The binder covered a patch of loops on a bacterial BspA family leucine-rich repeat surface protein, where exposed aromatic side chains lay among charged and polar ones. It was a nanobody of 112 residues, numbered here sequentially along the chain rather than by an antibody scheme. All structures and outcomes below were computed, and none was measured.

Target sequence: MKYTPKTKKELKTLCNDLSINLGDIDTSLITDMSQLFLNTERMNFSGIENWNVSNVEDMYSMFSDCKNFTSDLSRWNVSNVEDMRGMFYGCNSFTSDLSKWDTNKVIDMAFMFCDCNSFNADLSNWNVSNVEDMSYMFFHCKNFTSDLSRWNVSNVENMRGMFDDIPGYIKPNWCE

Starting nanobody: EVQLVESGGGLVQAGGSLRLSCVASGITDKDGELAWYRQPPGNERDWVATIYRGFTQYADSVKGRFTVSRDNAKNTLYLQMNSLEPEDTATYYCWDEENGIWGQGTLVTVSS

Predicted starting complex, target first:
């Protein structure tokens, strides 16, 4: 790997340089990736699949409005992430298999898949027991069909709009 | 105590632009949900756009043409309306979800 940023600012500078392949970046020292690709001009995310995100705690709006984002994030270790608010907001083309993600530490999932028109991963086995806010999480997810009836939502304080505007989706019994 | 006052409406030709403002006095929650609705003549009030916790949502009929934004320093909600069509003719209302308060509305007329 050619680059080993030590700070979020250094990482963001590298990500904004469109001549840099993201796979050349060693992200192992980074704990905060919030808004990293918000408003990015980058269209090519090749190599991001191999990022070491095991020390990341904050992914707030990381890919917000990345309409053409399609990378496979199934191998990411997100076990230390606490904030996923708006992480894939407006990612119209996103389809990655996230079924194996360890979400045990996540507190905020508000807007996480809002306007993800293509997204339909199986999230039935996610541990969401520490999540406090799921407002608008799947709003307008036109193809979403995952069965979430087994989720432990006992700590969720806000589900406003969570499943609004999903054609034919049958809401879990715990959703009211 | 909480009051919403809309302005910026008027008559505009099709293809034109307008910017609506909603001054929200008495609001203390800077992350609360604020929205724009519109009521076409003789019709029900329809949702247009929302801003909540820094995220925006739009009705399909306005997506790509309208932009909602918020200036917390001025306690003002904006609606930038571009590429206006005659079907956008309506009275536009500001809505504060947290307090359950409507503004009095501002009329937008789009001529063909």
């Amino acid at each position: 790997m050619k680059y080993t940023p030590k700070t979020k600012k250094e990482l963001k500078t590298l990500c904004n340089d469109l001549s840099i392949n993201l796979g050349d970046i060693d992200t192992s020292l980074i704990t905060d990736m919030s808004q990293l690709f918000l408003n990015t001009e980058r269209m090519n995310f090749s190599g991001i699949e191999n990022w070491n995100v095991s020390n990341v705690e904050d992914m707030y709006s990381m890919f917000s409005d990345c309409k053409n984002f399609t990378s496979d994030l199934s191998r990411w270790n997100v076990s230390n992430v606490e904030d996923m608010r708006g992480m894939f907001y407006g990612c119209n083309s996103f389809t990655s298999d996230l079924s194996k993600w360890d979400t045990n530490k996540v507190i905020d999932m508000a807007f996480m898949f809002c306007d993800c028109n293509s997204f339909n991963a199986d999230l039935s086995n996610w541990n969401v027991s520490n999540v406090e806010d799921m407002s608008y999480m799947f709003f307008h997810c036109k193809n979403f069909t995952s069965d979430l009836s087994r989720w432990n939502v006992s700590n969720v304080e806000n589900m406003r709009g969570m499943f609004d505007d999903i054609p034919g989706y049958i809401k879990p019994n715990w959703c009211e | 105590e909480v009051q919403l006052v809309e302005s910026g409406g008027g008559l505009v030709q099709a293809g034109g632009s307008l910017r609506l403002s909603c001054v929200a006095s008495g609001i203390t929650d800077k992350d609360g949900e604020l929205a724009w609705y519109r009521q076409p003549p003789g019709n029900e009030r329809d949702w247009v756009a929302t801003i909540y916790r820094g995220f925006t949502q739009y009705a399909d009929s306005v997506k790509g043409r309208f932009t909602v934004s918020r200036d917390n320093a001025k306690n003002t909600l904006y609606l930038q309306m571009n590429s206006l069509e005659p079907e956008d003719t309506a009275t536009y209302y500001c809505w504060d979800e947290e307090n359950g308060i409507w503004g009095q509305g501002t009329l937008v007329t789009v001529s063909s």

Each mutant was made from, and compared with, the best design so far, called the parent.

## F55D

F55D was predicted to diminish binding sharply. In the parent, this CDR2 phenylalanine lay against the target's Y60, R85, G86, Y89 and F111. The mutant could not be placed reliably, probably because a small, charged aspartate suited this largely aromatic site poorly.

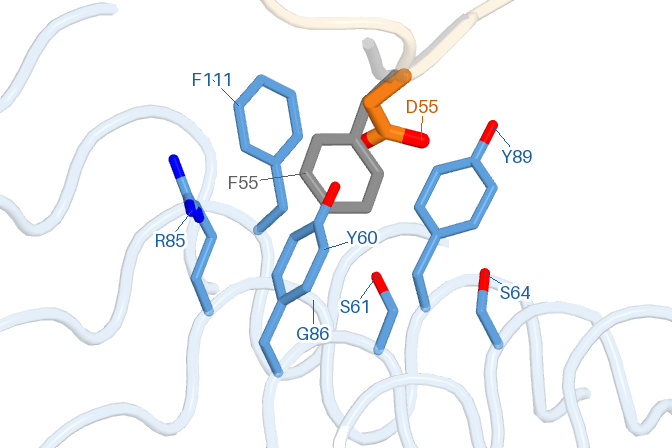
F55D overlaid on the parent's pose near target Y60, R85, Y89 and F111, with the old side chain gray, the new one orange and target residues blue. Only one of the repeated predictions is pictured each time, with dashes for its possible hydrogen bonds; the text counts only contacts that most of the models share.

## T56N

Predicted binding was essentially unchanged by T56N, in CDR2. Asparagine preserved the backbone hydrogen bond to the target's Y89 but lost threonine's additional bond to that residue, which therefore seemed dispensable. The parent was retained.

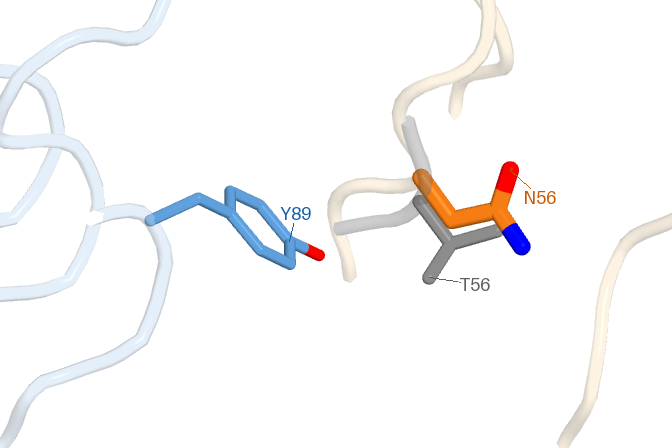
T56N beside target Y89.

## T56R and E97F

Together, T56R and E97F were predicted to boost binding. Arginine kept the backbone bond to target Y89, and in CDR3 phenylalanine lay against target R160, as glutamate had. The binder's R53 also gained contact with target F111. An aromatic ring can pair favorably with arginine, but neither change could be credited individually. Both were carried forward.

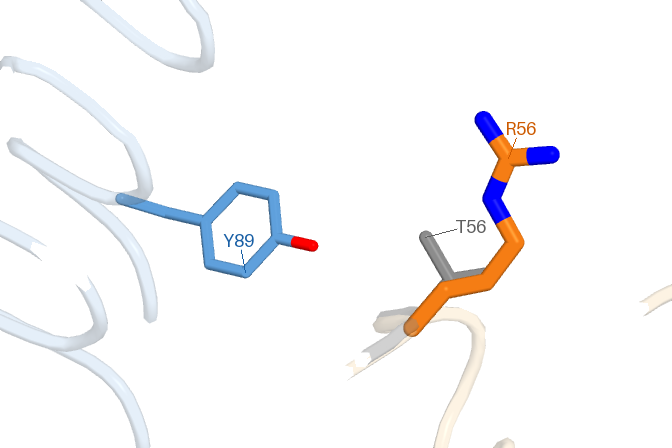
T56R beside target Y89.

## R53L

R53L brought a predicted boost in binding. This CDR2 arginine had formed salt bridges with the target's D108 and D133, but also sat near the like charge of target R85. Leucine gave up the bridges while still touching target F111. Relief from repulsion, and perhaps from the cost of burying a charge, apparently outweighed the loss. This mutant became the parent.

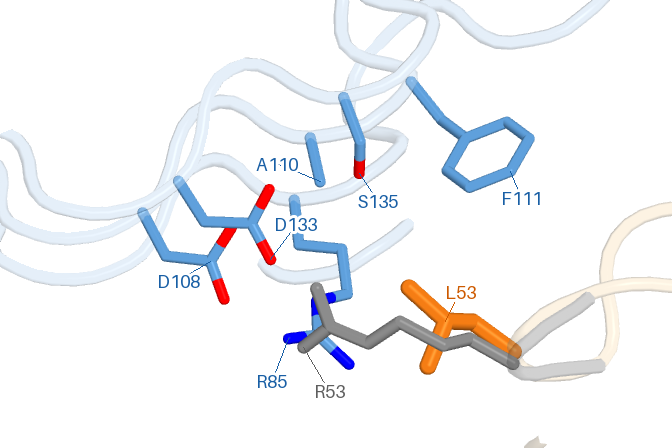
R53L among target R85, D108, F111 and D133.

## Y52D

With Y52D, predicted binding diminished greatly. The CDR2 tyrosine had rested against the target's F111, Y136 and R160 and hydrogen-bonded to N158. No dependable binding mode emerged with aspartate, which presumably could not replace the ring, even with a positive charge nearby.

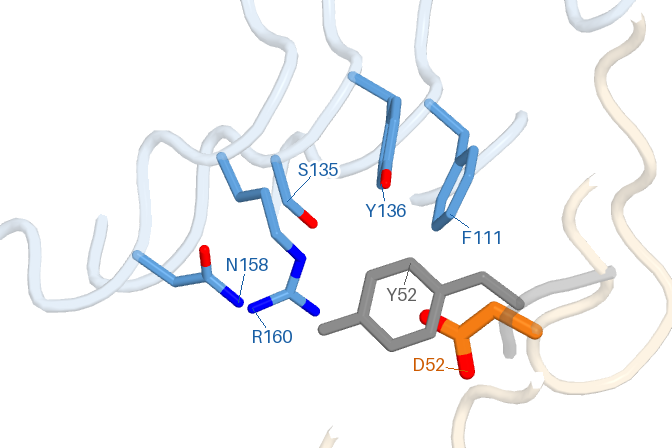
Y52D near target F111, Y136, N158 and R160.

## Y52F

Y52F was predicted to diminish binding markedly. Phenylalanine still met the target's F111 and Y136, but the bond to N158 and the contact with R160 disappeared, as did the salt bridge from binder E98 to R160. The tyrosine hydroxyl thus appeared to help organize this part of the interface.

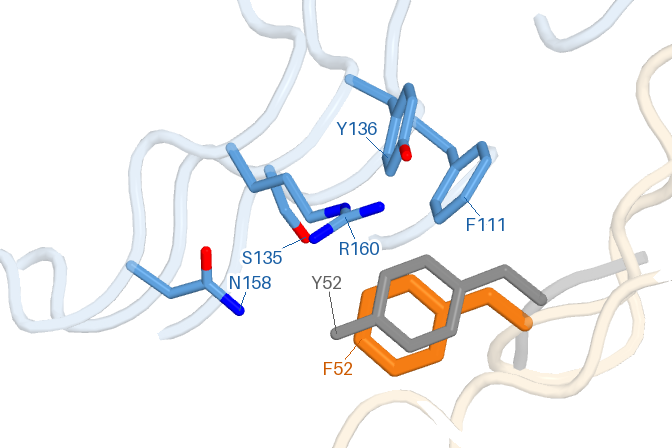
Y52F near target F111, Y136, N158 and R160.

## L53Y and F97Y

Combining L53Y with F97Y greatly diminished predicted binding. The parent's leucine had touched target F111 and its phenylalanine target R160, whereas the mutant's placement was uncertain. Added bulk at 53 or the new hydroxyl at 97 might have been responsible.

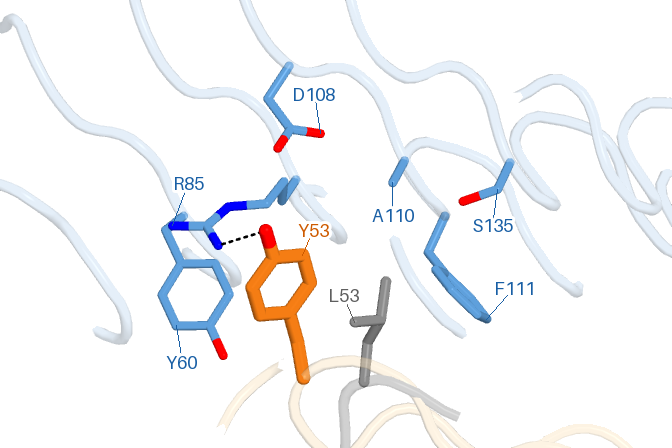
L53Y near target R85, D108 and F111.

## E33L and L53I

The pair E33L and L53I was predicted to diminish binding severely, and gave no trustworthy complex. In CDR1, E33 had lain against and hydrogen-bonded to target Y136 while forming a salt bridge with R160. Leucine could make neither polar interaction, although isoleucine's different branching beside target F111 might also have mattered.

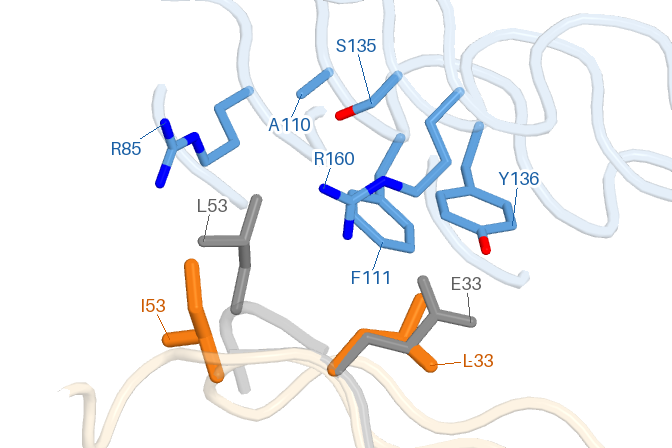
E33L and L53I overlaid on the parent's pose near target R85, F111, Y136 and R160.

## F55W

Predicted binding diminished steeply with F55W. The parent's phenylalanine fitted against the target's R85, G86, Y89 and F111, but the model found no convincing arrangement with tryptophan. Aromatic character alone seemed insufficient, perhaps because the double ring was too large.

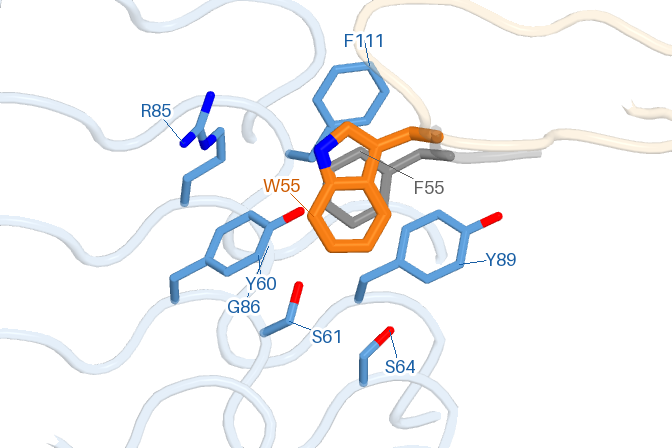
F55W near target R85, G86, Y89 and F111.

## F55L

F55L led to a large predicted drop in binding, with no reliable placement. Leucine was hydrophobic but lacked the flat face that phenylalanine offered to the target's R85, G86, Y89 and F111. Taken with the tryptophan result, this suggested that the site selected for shape.

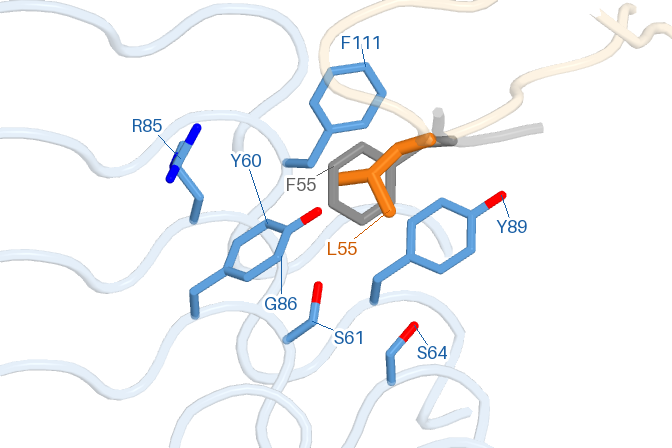
F55L near target R85, G86, Y89 and F111.

## E33P and Y58V

E33P with Y58V was predicted to diminish binding greatly, leaving the binder's position unresolved. Proline removed the carboxylate that engaged target Y136 and R160 and might have distorted CDR1. Y58, in CDR2, had only grazed target H140, so the loss of E33 was the likelier, though unproven, cause.

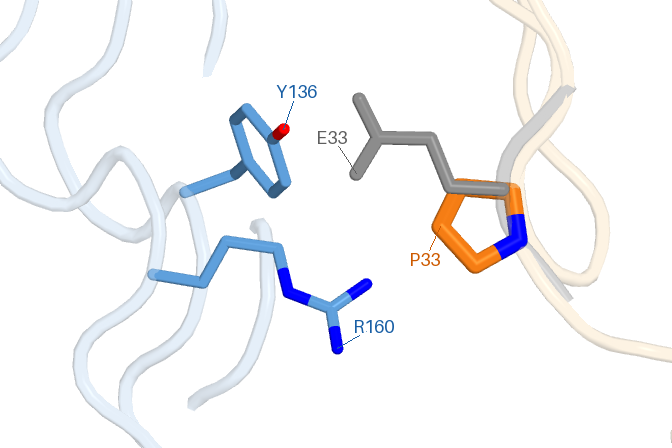
E33P overlaid on the parent's pose near target Y136 and R160.

## F55D in the later parent

Repeated in the current parent, F55D was predicted to diminish binding sharply. Once more, no credible complex formed without the ring against target R85, G86, Y89 and F111. The changes adopted at 53, 56 and 97 evidently did not compensate.

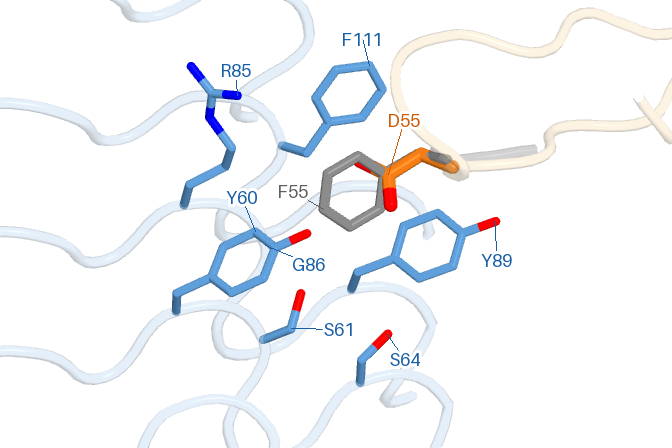
F55D overlaid on the parent's pose near target R85, G86, Y89 and F111.

## Y52I

For Y52I, the prediction was greatly diminished binding and an uncertain binding mode. Isoleucine offered neither a ring for the target's F111, Y136 and R160 nor a hydroxyl for N158, suggesting that hydrophobic bulk alone was inadequate.

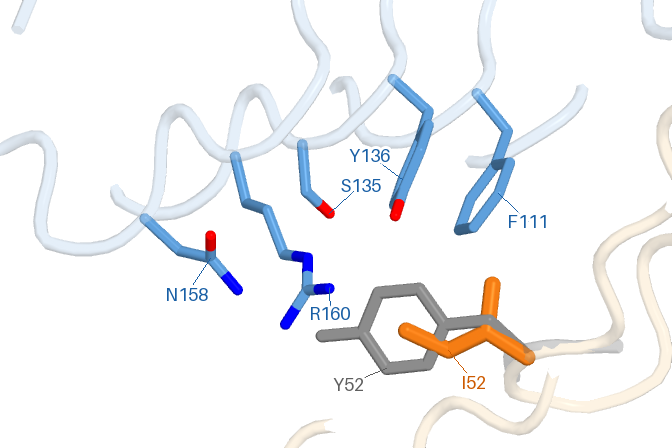
Y52I near target F111, Y136, N158 and R160.

## Q57I

Q57I was predicted to boost binding substantially. The CDR2 glutamine had touched the target's F111, C114 and F139, whereas isoleucine settled against Y136 and F139. A branched hydrocarbon plausibly suited these rings better than a polar amide, which is costly to shield from water. This mutant became the parent.

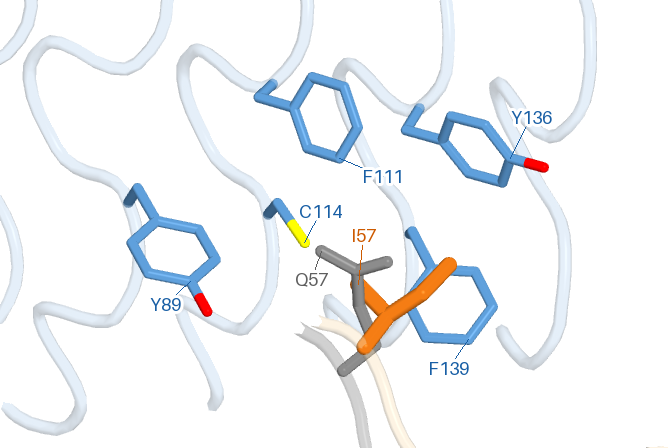
Q57I among target F111, C114, Y136 and F139.

## T50V

T50V diminished predicted binding and was not kept. At this CDR2 position, threonine and valine both made only marginal contact with target Y136, so the contacts did not explain the result.

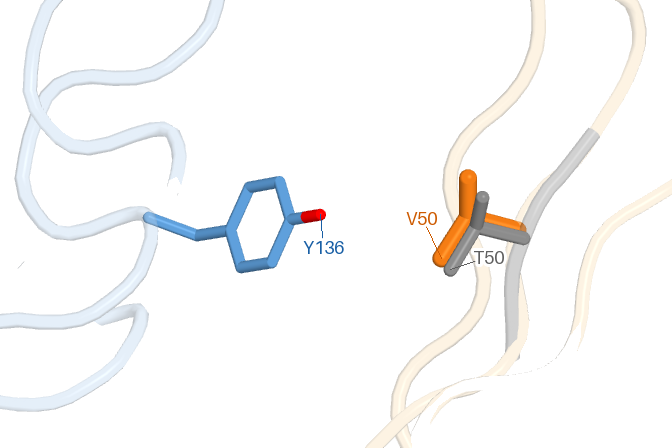
T50V beside target Y136.

## Y52G

A large predicted loss of binding followed Y52G. Glycine removed the whole side chain that had engaged the target's F111, Y136, N158 and R160, and may have loosened the loop. The mutant had no well-defined position on the target.

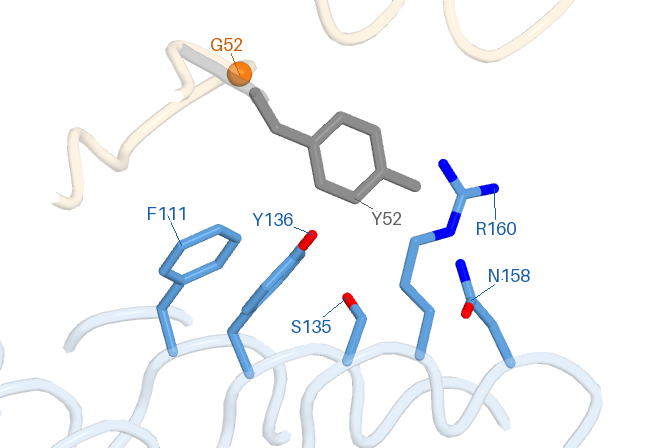
Y52G overlaid on the parent's pose near target F111, Y136, N158 and R160.

## Y52N and F97L

Y52N and F97L together were predicted to diminish binding strongly. Asparagine retained only the contact with target F111, while leucine still met target R160. Binder L53 lost touch with F111, and binder E98 lost its salt bridge to R160. The pattern resembled Y52F and pointed to the missing tyrosine, although F97L was not tested alone.

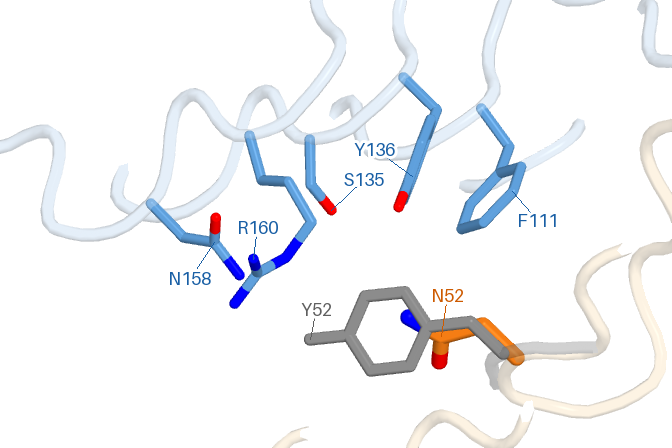
Y52N near target F111, Y136, N158 and R160.

## What the predictions favored

The best design was the Q57I mutant, which also carried R53L, T56R and E97F. It had a confidently modelled interface and was predicted to bind far better than the starting nanobody.

Final nanobody: EVQLVESGGGLVQAGGSLRLSCVASGITDKDGELAWYRQPPGNERDWVATIYLGFRIYADSVKGRFTVSRDNAKNTLYLQMNSLEPEDTATYYCWDFENGIWGQGTLVTVSS

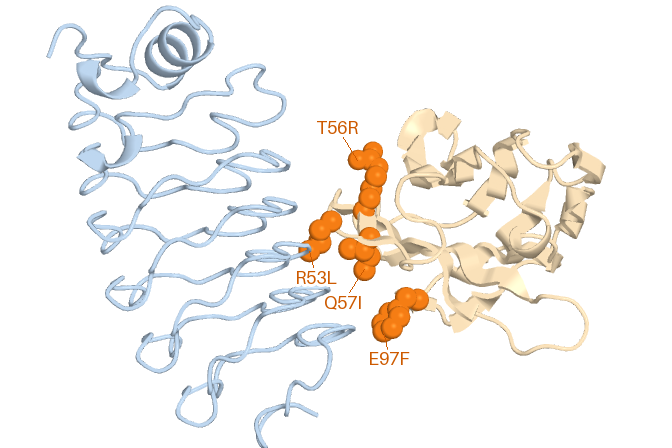
The final complex, with the target pale blue, the binder pale orange and side chains that differ from the start as orange spheres.

The predictions favored an interface built around CDR2. Position 52 needed tyrosine, with its ring against target F111, Y136 and R160 and its hydroxyl available to N158. Position 55 needed phenylalanine against target R85, G86, Y89 and F111. Aliphatic side chains were preferred nearby: leucine at 53, beside target R85 and F111, and isoleucine at 57, against target Y136 and F139. Position 56 bonded through its backbone and tolerated different side chains.

Around target R160, the favored design kept glutamates at 33 and 98 and phenylalanine at 97, although none of these was changed in isolation. The framework also contributed in the final model, with binder W47 against target F139, D60 engaging target H140 and K142 despite the nearby like charge of D165, and K63 paired with target D115.

The predictions argued against replacing binder Y52 or F55, even conservatively, placing a positive charge at 53 beside target R85, substituting valine at 50 and, less certainly, removing the carboxylate at 33.